# Shaping a nanobody against the ribonuclease P protein component

The target, the ribonuclease P protein component: MSNTVPTTPNARFTKEQRLLTPTAFREVFDAPERKLHQSHLMAFVRTNTHEQPRVGMAITKRKVPTAVTRNLIKRQIREQFRVKAFSLENKDVVFIIKNSVKGLSNKELKTEINNIFKKIEKK

The starting nanobody (VHH): QLQLVESGGGLVQAGGSMRLSCAASGSSDLDLWGWHRQAPGKQRELVAAILDDFTGYDDSVKGRFTISRDNTKNTVYLQMNSLKVEDTAVYYCARDNFERPGAWDYWGQGTQVTVSS

Predicted structure:
């Protein structure tokens, strides 16, 4: 049996690693394997049938009113995903902003995202 | 405590349209809504989901069904167009409690949709 899963330390974020369709987005909600929580963020996680991990984001205006902050959150998720994609196997991950009203510093955001990815790596 | 009540089902001719409603009472902290259906002899399946502005659909209904919500009424809708006989099912509204493991913690009693040829 040959294994063609990307194992090289490639930090690029490719089109195939994005959850691009509403159907793929819906599938993660229907049968999540895990729900991973932090204080401000959470993630739904499911094993996919692709040969690489994918990431999606539900960063709503209701939870995060300013576009600058929404884009900051998206960039930090993408950056950490890109760096860690090698170790995430074939998981689909959808990040959701819980309605936590506390101010979210960049350091706290980075830490929460990192903690979620670490939990995925352990399984 | 949290109750979900579906309405709007009934009998419709193939090619027709129907709109289902689901009203929630009690706590409204839950953002994720789903419409599921169970056809005779089949497993219950998620056909549409909505998380605020984000929507998702099963391939069998994409382009024909539209999920939407009314923030002021704590209500979600399923607009079903170009209905087919295979859409015949009991339709259930569900909500997900993010803090619990698994999927879909709260369910309505269901509403029958029957599509005749």
């Amino acid at each position: 049996m040959s294994n063609t899963v990307p194992t090289t330390p490639n930090a690029r974020f490719t089109k195939e690693q994005r959850l691009l369709t509403p159907t793929a987005f819906r599938e993660v909600f229907d049968a999540p394997e895990r729900k991973l929580h932090q204080s401000h963020l959470m993630a739904f996680v499911r094993t996919n049938t692709h040969e690489q991990p994918r990431v999606g984001m539900a960063i709503t205006k209701r939870k995060v009113p300013t576009a600058v902050t929404r884009n900051l959150i998206k960039r930090q998720i993408r950056e950490q995903f890109r760096v860690k994609a090698f170790s995430l196997e074939n998981k689909d991950v959808v990040f959701i902003i819980k309605n936590s009203v506390k101010g979210l510093s960049n350091k706290e955001l980075k830490t929460e995202i990192n903690n979620i990815f670490k939990k995925i790596e352990k399984k | 405590q949290l109750q979900l009540v579906e309405s709007g089902g009934g009998l419709v001719q193939a090619g027709g349209s129907m709109r289902l409603s689901c009203a929630a009472s009690g706590s409204s902290d839950l953002d994720l809504w789903g419409w599921h259906r169970q056809a005779p002899g089949k497993q219950r399946e998620l056909v549409a989901a909505i998380l605020d502005d984000f929507t998702g659909y099963d391939d069998s209904v994409k382009g024909r069904f539209t999920i939407s919500r009314d923030n002021t009424k704590n209500t979600v809708y399923l607009q079903m167009n170009s209905l087919k006989v295979e859409d015949t099912a009991v339709y259930y509204c569900a909500r997900d409690n993010f803090e619990r493991p698994g999927a879909w913690d709260y369910w309505g009693q269901g509403t029958q949709v029957t599509v005749s040829s």

The target site combined a helical stretch (P22, T23, R26, F29, D30), a strand surface (including K35, H37, M42, F44, A58 and I96) and loops carrying P32, T60 and the basic R62, K63 and K98. Both chains are numbered sequentially, so nanobody positions follow no antibody numbering scheme.

Every structure and outcome here was computed, and none was tested experimentally. Each step mutated the current lead, the best design up to that point.

## Step 1: D31S

Let's talk about D31S, which was predicted to hurt binding severely. In the starting design, D31 in CDR1 formed salt bridges with target R62 and K63. With serine, the complex could not be modelled reliably. Serine carries no charge, so this design may have depended on that attraction to the basic loop. The starting design remained the current lead.

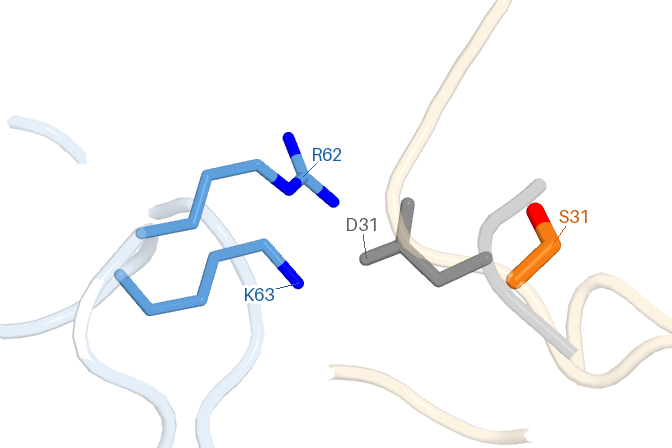
D31S laid onto the earlier pose, with the old side chain in gray, the new one in orange and target R62 and K63 in blue. The close-ups each come from a single predicted structure, whose polar contacts are dashed; the description keeps to bonds found in a majority of the models.

## Step 2: D31N

The verdict on D31N was sharply reduced predicted binding. Asparagine is close to aspartate in shape but cannot form its salt bridges with target R62 and K63, and again no dependable binding mode emerged. That pointed to charge as the useful property in this background. D31 stayed.

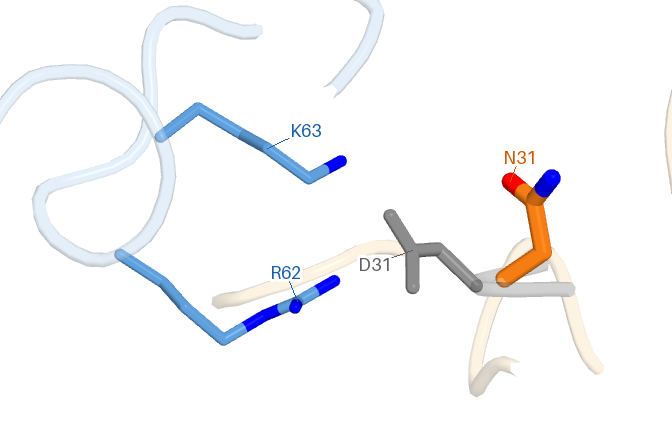
D31N laid onto the earlier pose, beside target R62 and K63.

## Step 3: D52S+E99N

For D52S+E99N, the predicted consequence was much worse binding. D52 in CDR2 had hydrogen-bonded to target T60 and rested against it, while E99 in CDR3 had paired with target K98. The variant's placement was too uncertain to assign contacts. Removing two acids facing a basic surface plausibly cost attraction, but neither mutation could be blamed alone. Both were dropped.

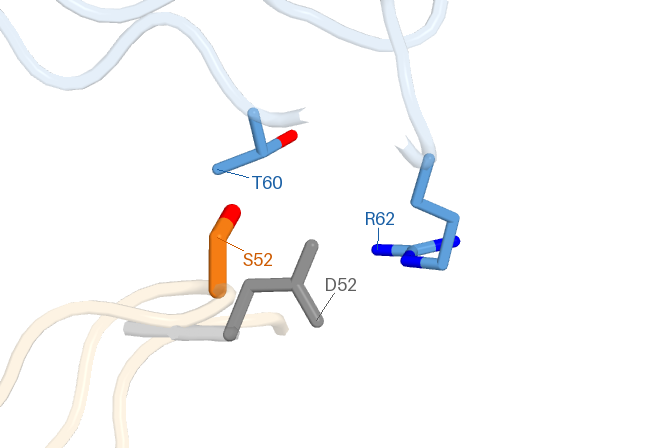
D52S laid onto the earlier pose, beside target T60 and R62.

## Step 4: F98W

When F98W was applied, contact with the target was expected to weaken greatly. F98 in CDR3 had sat on the hydrophobic patch of target M42, F44 and I96, with a backbone hydrogen bond to target H37. Tryptophan left no convincing arrangement of the complex, perhaps because its larger ring system fitted this patch poorly. F98 was retained.

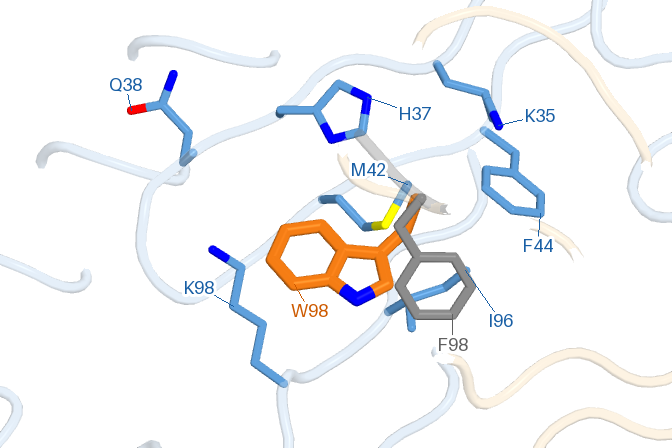
F98W among target residues including H37, M42, F44 and I96.

## Step 5: G56A+G102R

Relative to the current lead, G56A+G102R made the predicted interaction stronger. G56 in CDR2 had only grazed target P22 and R26, whereas alanine nestled against target P22, F25 and R26. In CDR3, R102 kept the backbone hydrogen bond that glycine had made to target K35.

Elsewhere, binder L46 replaced binder L51 against target F29, and binder D52 and D59 gained packing on target R62 and T23, respectively. A methyl group filling a gap beside the helix was an attractive explanation, although neither mutation was tested alone. The double mutant became the current lead.

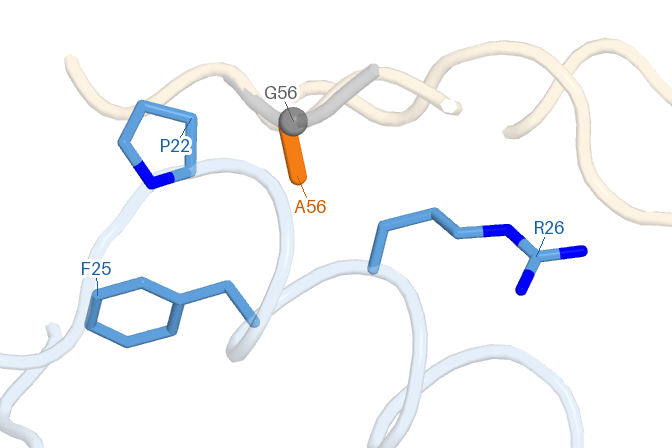
G56A beside target P22, F25 and R26.

## Step 6: D96F

Let's talk about D96F, which hurt modelled binding badly. D96 in CDR3 had formed a salt bridge with target K35. Phenylalanine instead lay against target K35 and F44, while binder L46 and W104 lost their packing on target F29. The new nonpolar contact apparently could not repay a lost charge pair and disturbed neighbours. The mutation was discarded.

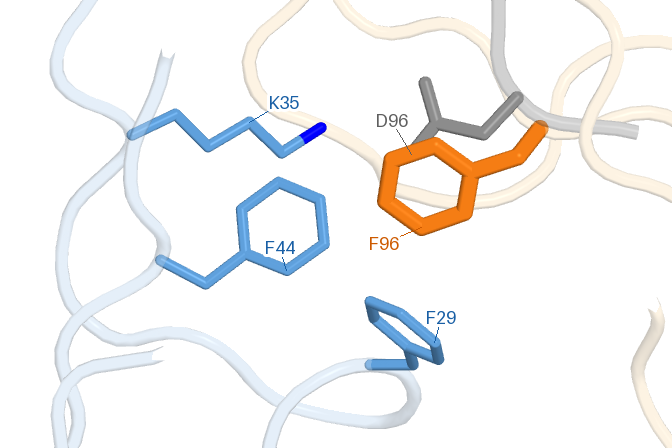
D96F with target F29, K35 and F44.

## Step 7: D53L

The verdict on D53L was greatly reduced predicted binding. D53 in CDR2 had only brushed target T60, and leucine found no lasting partner on the target. The contacts did not explain so large a loss. The current lead kept D53.

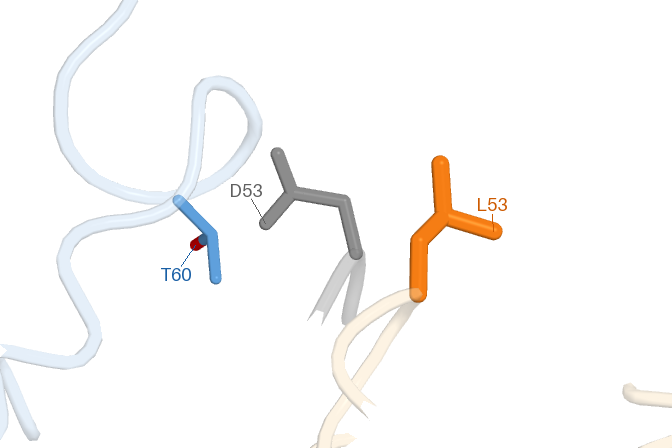
D53L near target T60.

## Step 8: F54Y+A103Q

With F54Y+A103Q, computed binding held about level. In CDR2, tyrosine preserved the packing of F54 on target A58 and also reached target T60. In CDR3, glutamine kept the contact of A103 with target P32 and added hydrogen bonds to target K35 and the backbone of target F29.

Binder W104 traded its hydrogen bond to that backbone for hydrogen bonds and packing with target D30, while binder L46 and D59 lost packing on target F29 and T23. Gains and losses may have cancelled, particularly since polar groups give up bonds to water on entering an interface. Neither mutation was carried forward.

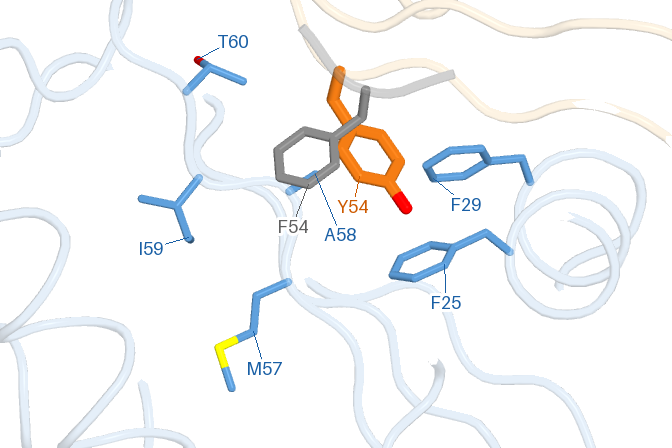
F54Y among target residues including F25, A58, I59 and T60.

## Step 9: D29Y

When D29Y was applied, binding was expected to persist essentially unchanged. Binder D29 in CDR1 had formed a salt bridge with target R62, and tyrosine made no stable target contact. That bridge seemingly contributed little on balance, as often happens when water competes for the charges. The current lead stood.

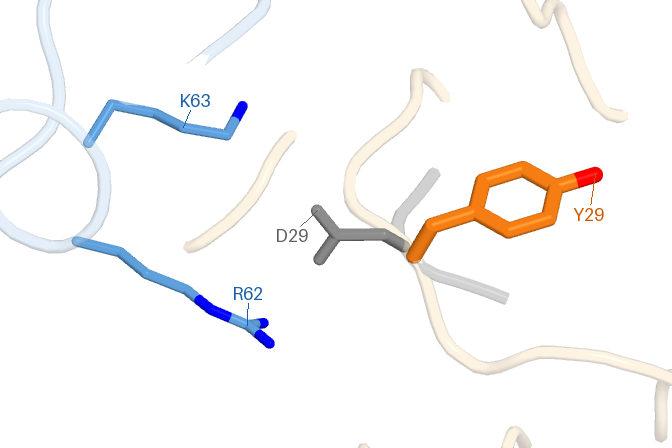
D29Y near target R62 and K63.

## Step 10: F54Y+F98W

Relative to the current lead, F54Y+F98W made the predicted interaction far weaker. Binder Y54 touched target F25 as well as A58, the old partner of phenylalanine. Binder W98 still covered target M42, F44 and I96, but lacked the backbone hydrogen bond to target H37 and the packing on target K98 that F98 had made. The bridge from binder D29 to target R62 also disappeared.

F98W was the likelier cause, since it had been damaging alone and F54Y had been tolerated alongside A103Q. The pair was dropped.

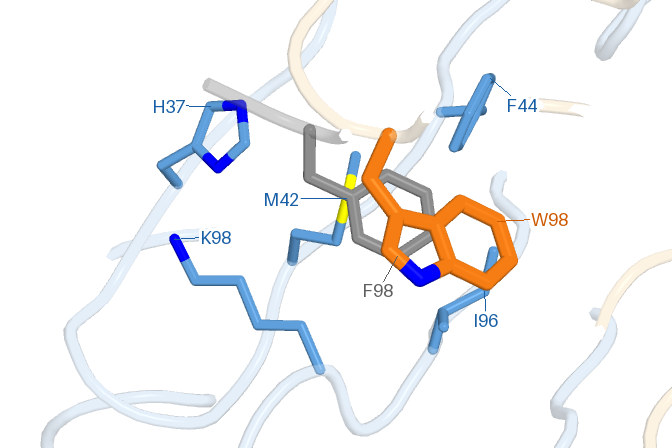
F98W with target H37, M42, F44, I96 and K98.

## Step 11: W104Y

Let's talk about W104Y, which was predicted to hurt binding. W104 in CDR3 had leaned on target F29 and hydrogen-bonded to its backbone. Tyrosine only skimmed target F29 and D30. Tryptophan offers a broad face and a ring NH donor together, a geometry that tyrosine probably could not reproduce. W104 stayed.

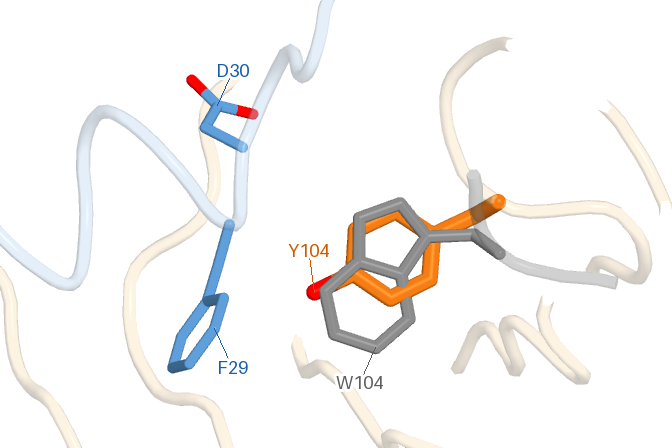
W104Y beside target F29 and D30.

## Step 12: D53I

The verdict on D53I was a steep fall in predicted binding. Binder D53 had made only glancing contact with target T60, yet the isoleucine variant could not be placed with confidence. As with leucine, contacts offered no explanation. Aspartate might have supported the CDR2 turn in a way these hydrophobic residues could not, and it was retained.

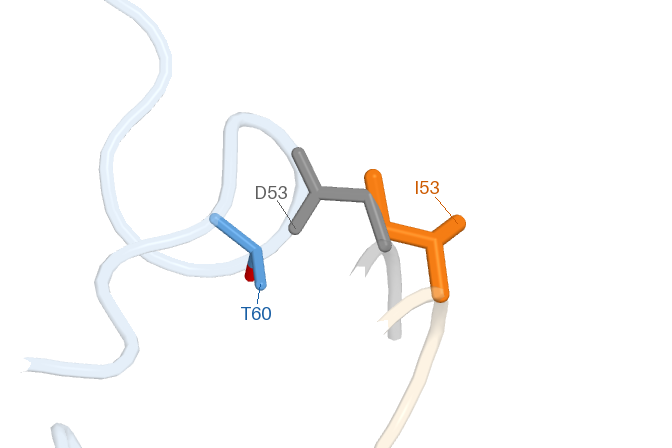
D53I near target T60.

## Step 13: R102W

For R102W, the computed consequence was far worse binding. Binder R102 had made a backbone hydrogen bond to target K35, and the tryptophan variant yielded no trustworthy complex. Since glycine and arginine both supported that bond, a rigid, bulky ring may have disturbed the path of CDR3. The current lead was unchanged.

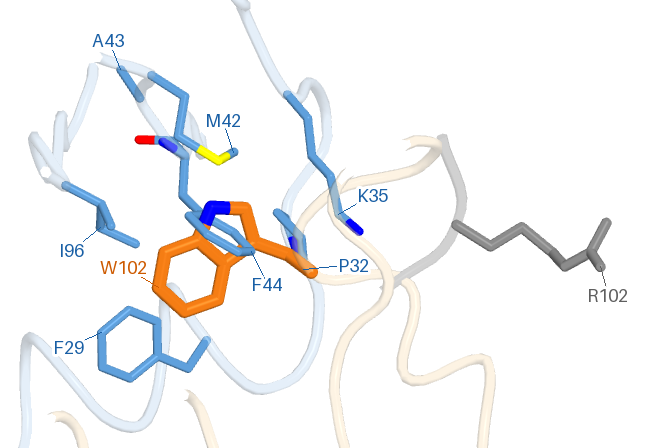
R102W laid onto the earlier pose, with target residues including F29, P32, K35 and F44.

## Step 14: D31A

When D31A was applied, binding was expected to strengthen. In the current lead, binder D31 no longer held a steady target contact, and alanine made none either. The changes lay around it: binder S28 gained a backbone hydrogen bond to target R62, binder L30 settled against that arginine, and binder D29 moved its salt bridge from target R62 to K63. Binder D52 lost its hydrogen bond to target T60.

Alanine may have let CDR1 sit more favorably on the basic loop. Serine and asparagine had been tried while D31 still formed salt bridges, so the contrast could reflect the background as much as the side chain. D31A joined the current lead.

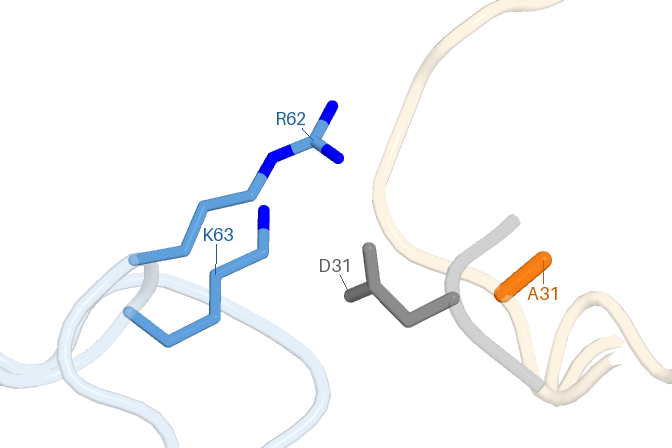
D31A near target R62 and K63.

## Step 15: R102Y

Relative to the current lead, R102Y made the modelled interaction much weaker. Tyrosine rested on target E33 and gave up the backbone hydrogen bond to target K35. Binder A103 picked up such a bond, and binder A56 and Y57 gained contacts on the target helix. However, binder D96 and F98 lost packing on target F44 and K98, and binder L46 lost a backbone hydrogen bond to target D30. As with tryptophan, an aromatic ring seemed to unsettle CDR3. R102 stayed.

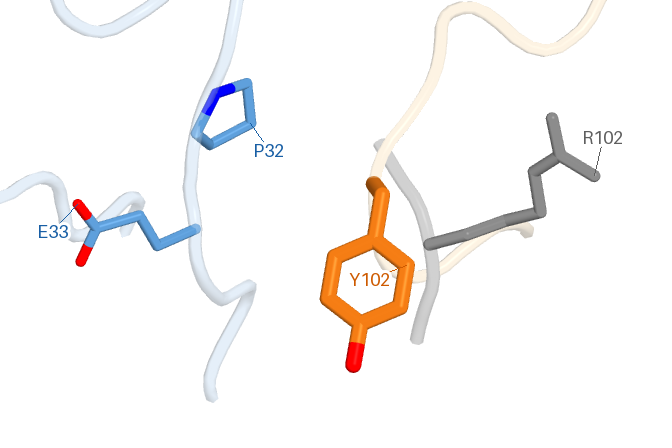
R102Y beside target P32 and E33.

## Step 16: L32I

Let's talk about L32I, which was predicted to help binding. At this CDR1 position, leucine and isoleucine both lay against target F29 and F44. Elsewhere, binder D52 gained a salt bridge with target R62, and binder F54 extended onto target I59 and T60. Binder L46 lost its packing on target F29 and its backbone hydrogen bond to target D30, and binder L51 left target T60.

Branching closer to the backbone may have adjusted how neighbouring CDR2 met the target while preserving the hydrophobic contact. The mutation was carried forward.

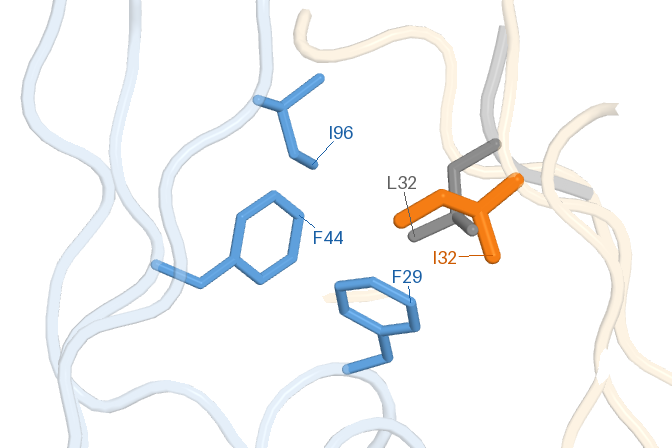
L32I with target F29, F44 and I96.

## The design with D31A+L32I+G56A+G102R

The best design of the series carried D31A+L32I+G56A+G102R. Its predicted binding was far better than that of the starting nanobody, and its interface was modelled with confidence.

Its sequence: QLQLVESGGGLVQAGGSMRLSCAASGSSDLAIWGWHRQAPGKQRELVAAILDDFTAYDDSVKGRFTISRDNTKNTVYLQMNSLKVEDTAVYYCARDNFERPRAWDYWGQGTQVTVSS

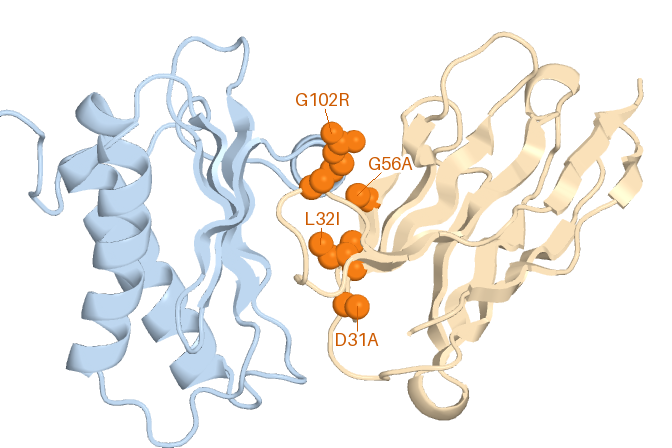
The whole final complex, with the target in pale blue, the binder in pale orange and the side chains that differ from the start as orange spheres.

## What this target wants from a binder

The predictions favored a closely fitted hydrophobic centre, with binder F98 on target M42, F44 and I96, and binder I32 on target F29 and F44. Around it, they favored a small A56 against target P22 and R26 (tested only together with R102), an aromatic ring at binder position 54 over target A58, and tryptophan at binder position 104 beside target F29 and D30.

The preferred design met the target's basic residues with acids: binder D96 with target K35, binder D52 with target R62 and binder D58 with target R26. Only D96 among these was tested alone. Binder R100 and R102 also held target K35 through backbone hydrogen bonds. Alanine was favored at binder position 31 in a background where aspartate had already lost its salt bridges.

On the binder, the predictions argued against tryptophan at 98, tryptophan or tyrosine at 102, tyrosine at 104, phenylalanine at 96, and leucine or isoleucine at 53. Larger aromatic or newly introduced bulky hydrophobic side chains never improved predicted binding, whereas every gain included a modest change to alanine or from leucine to its isomer.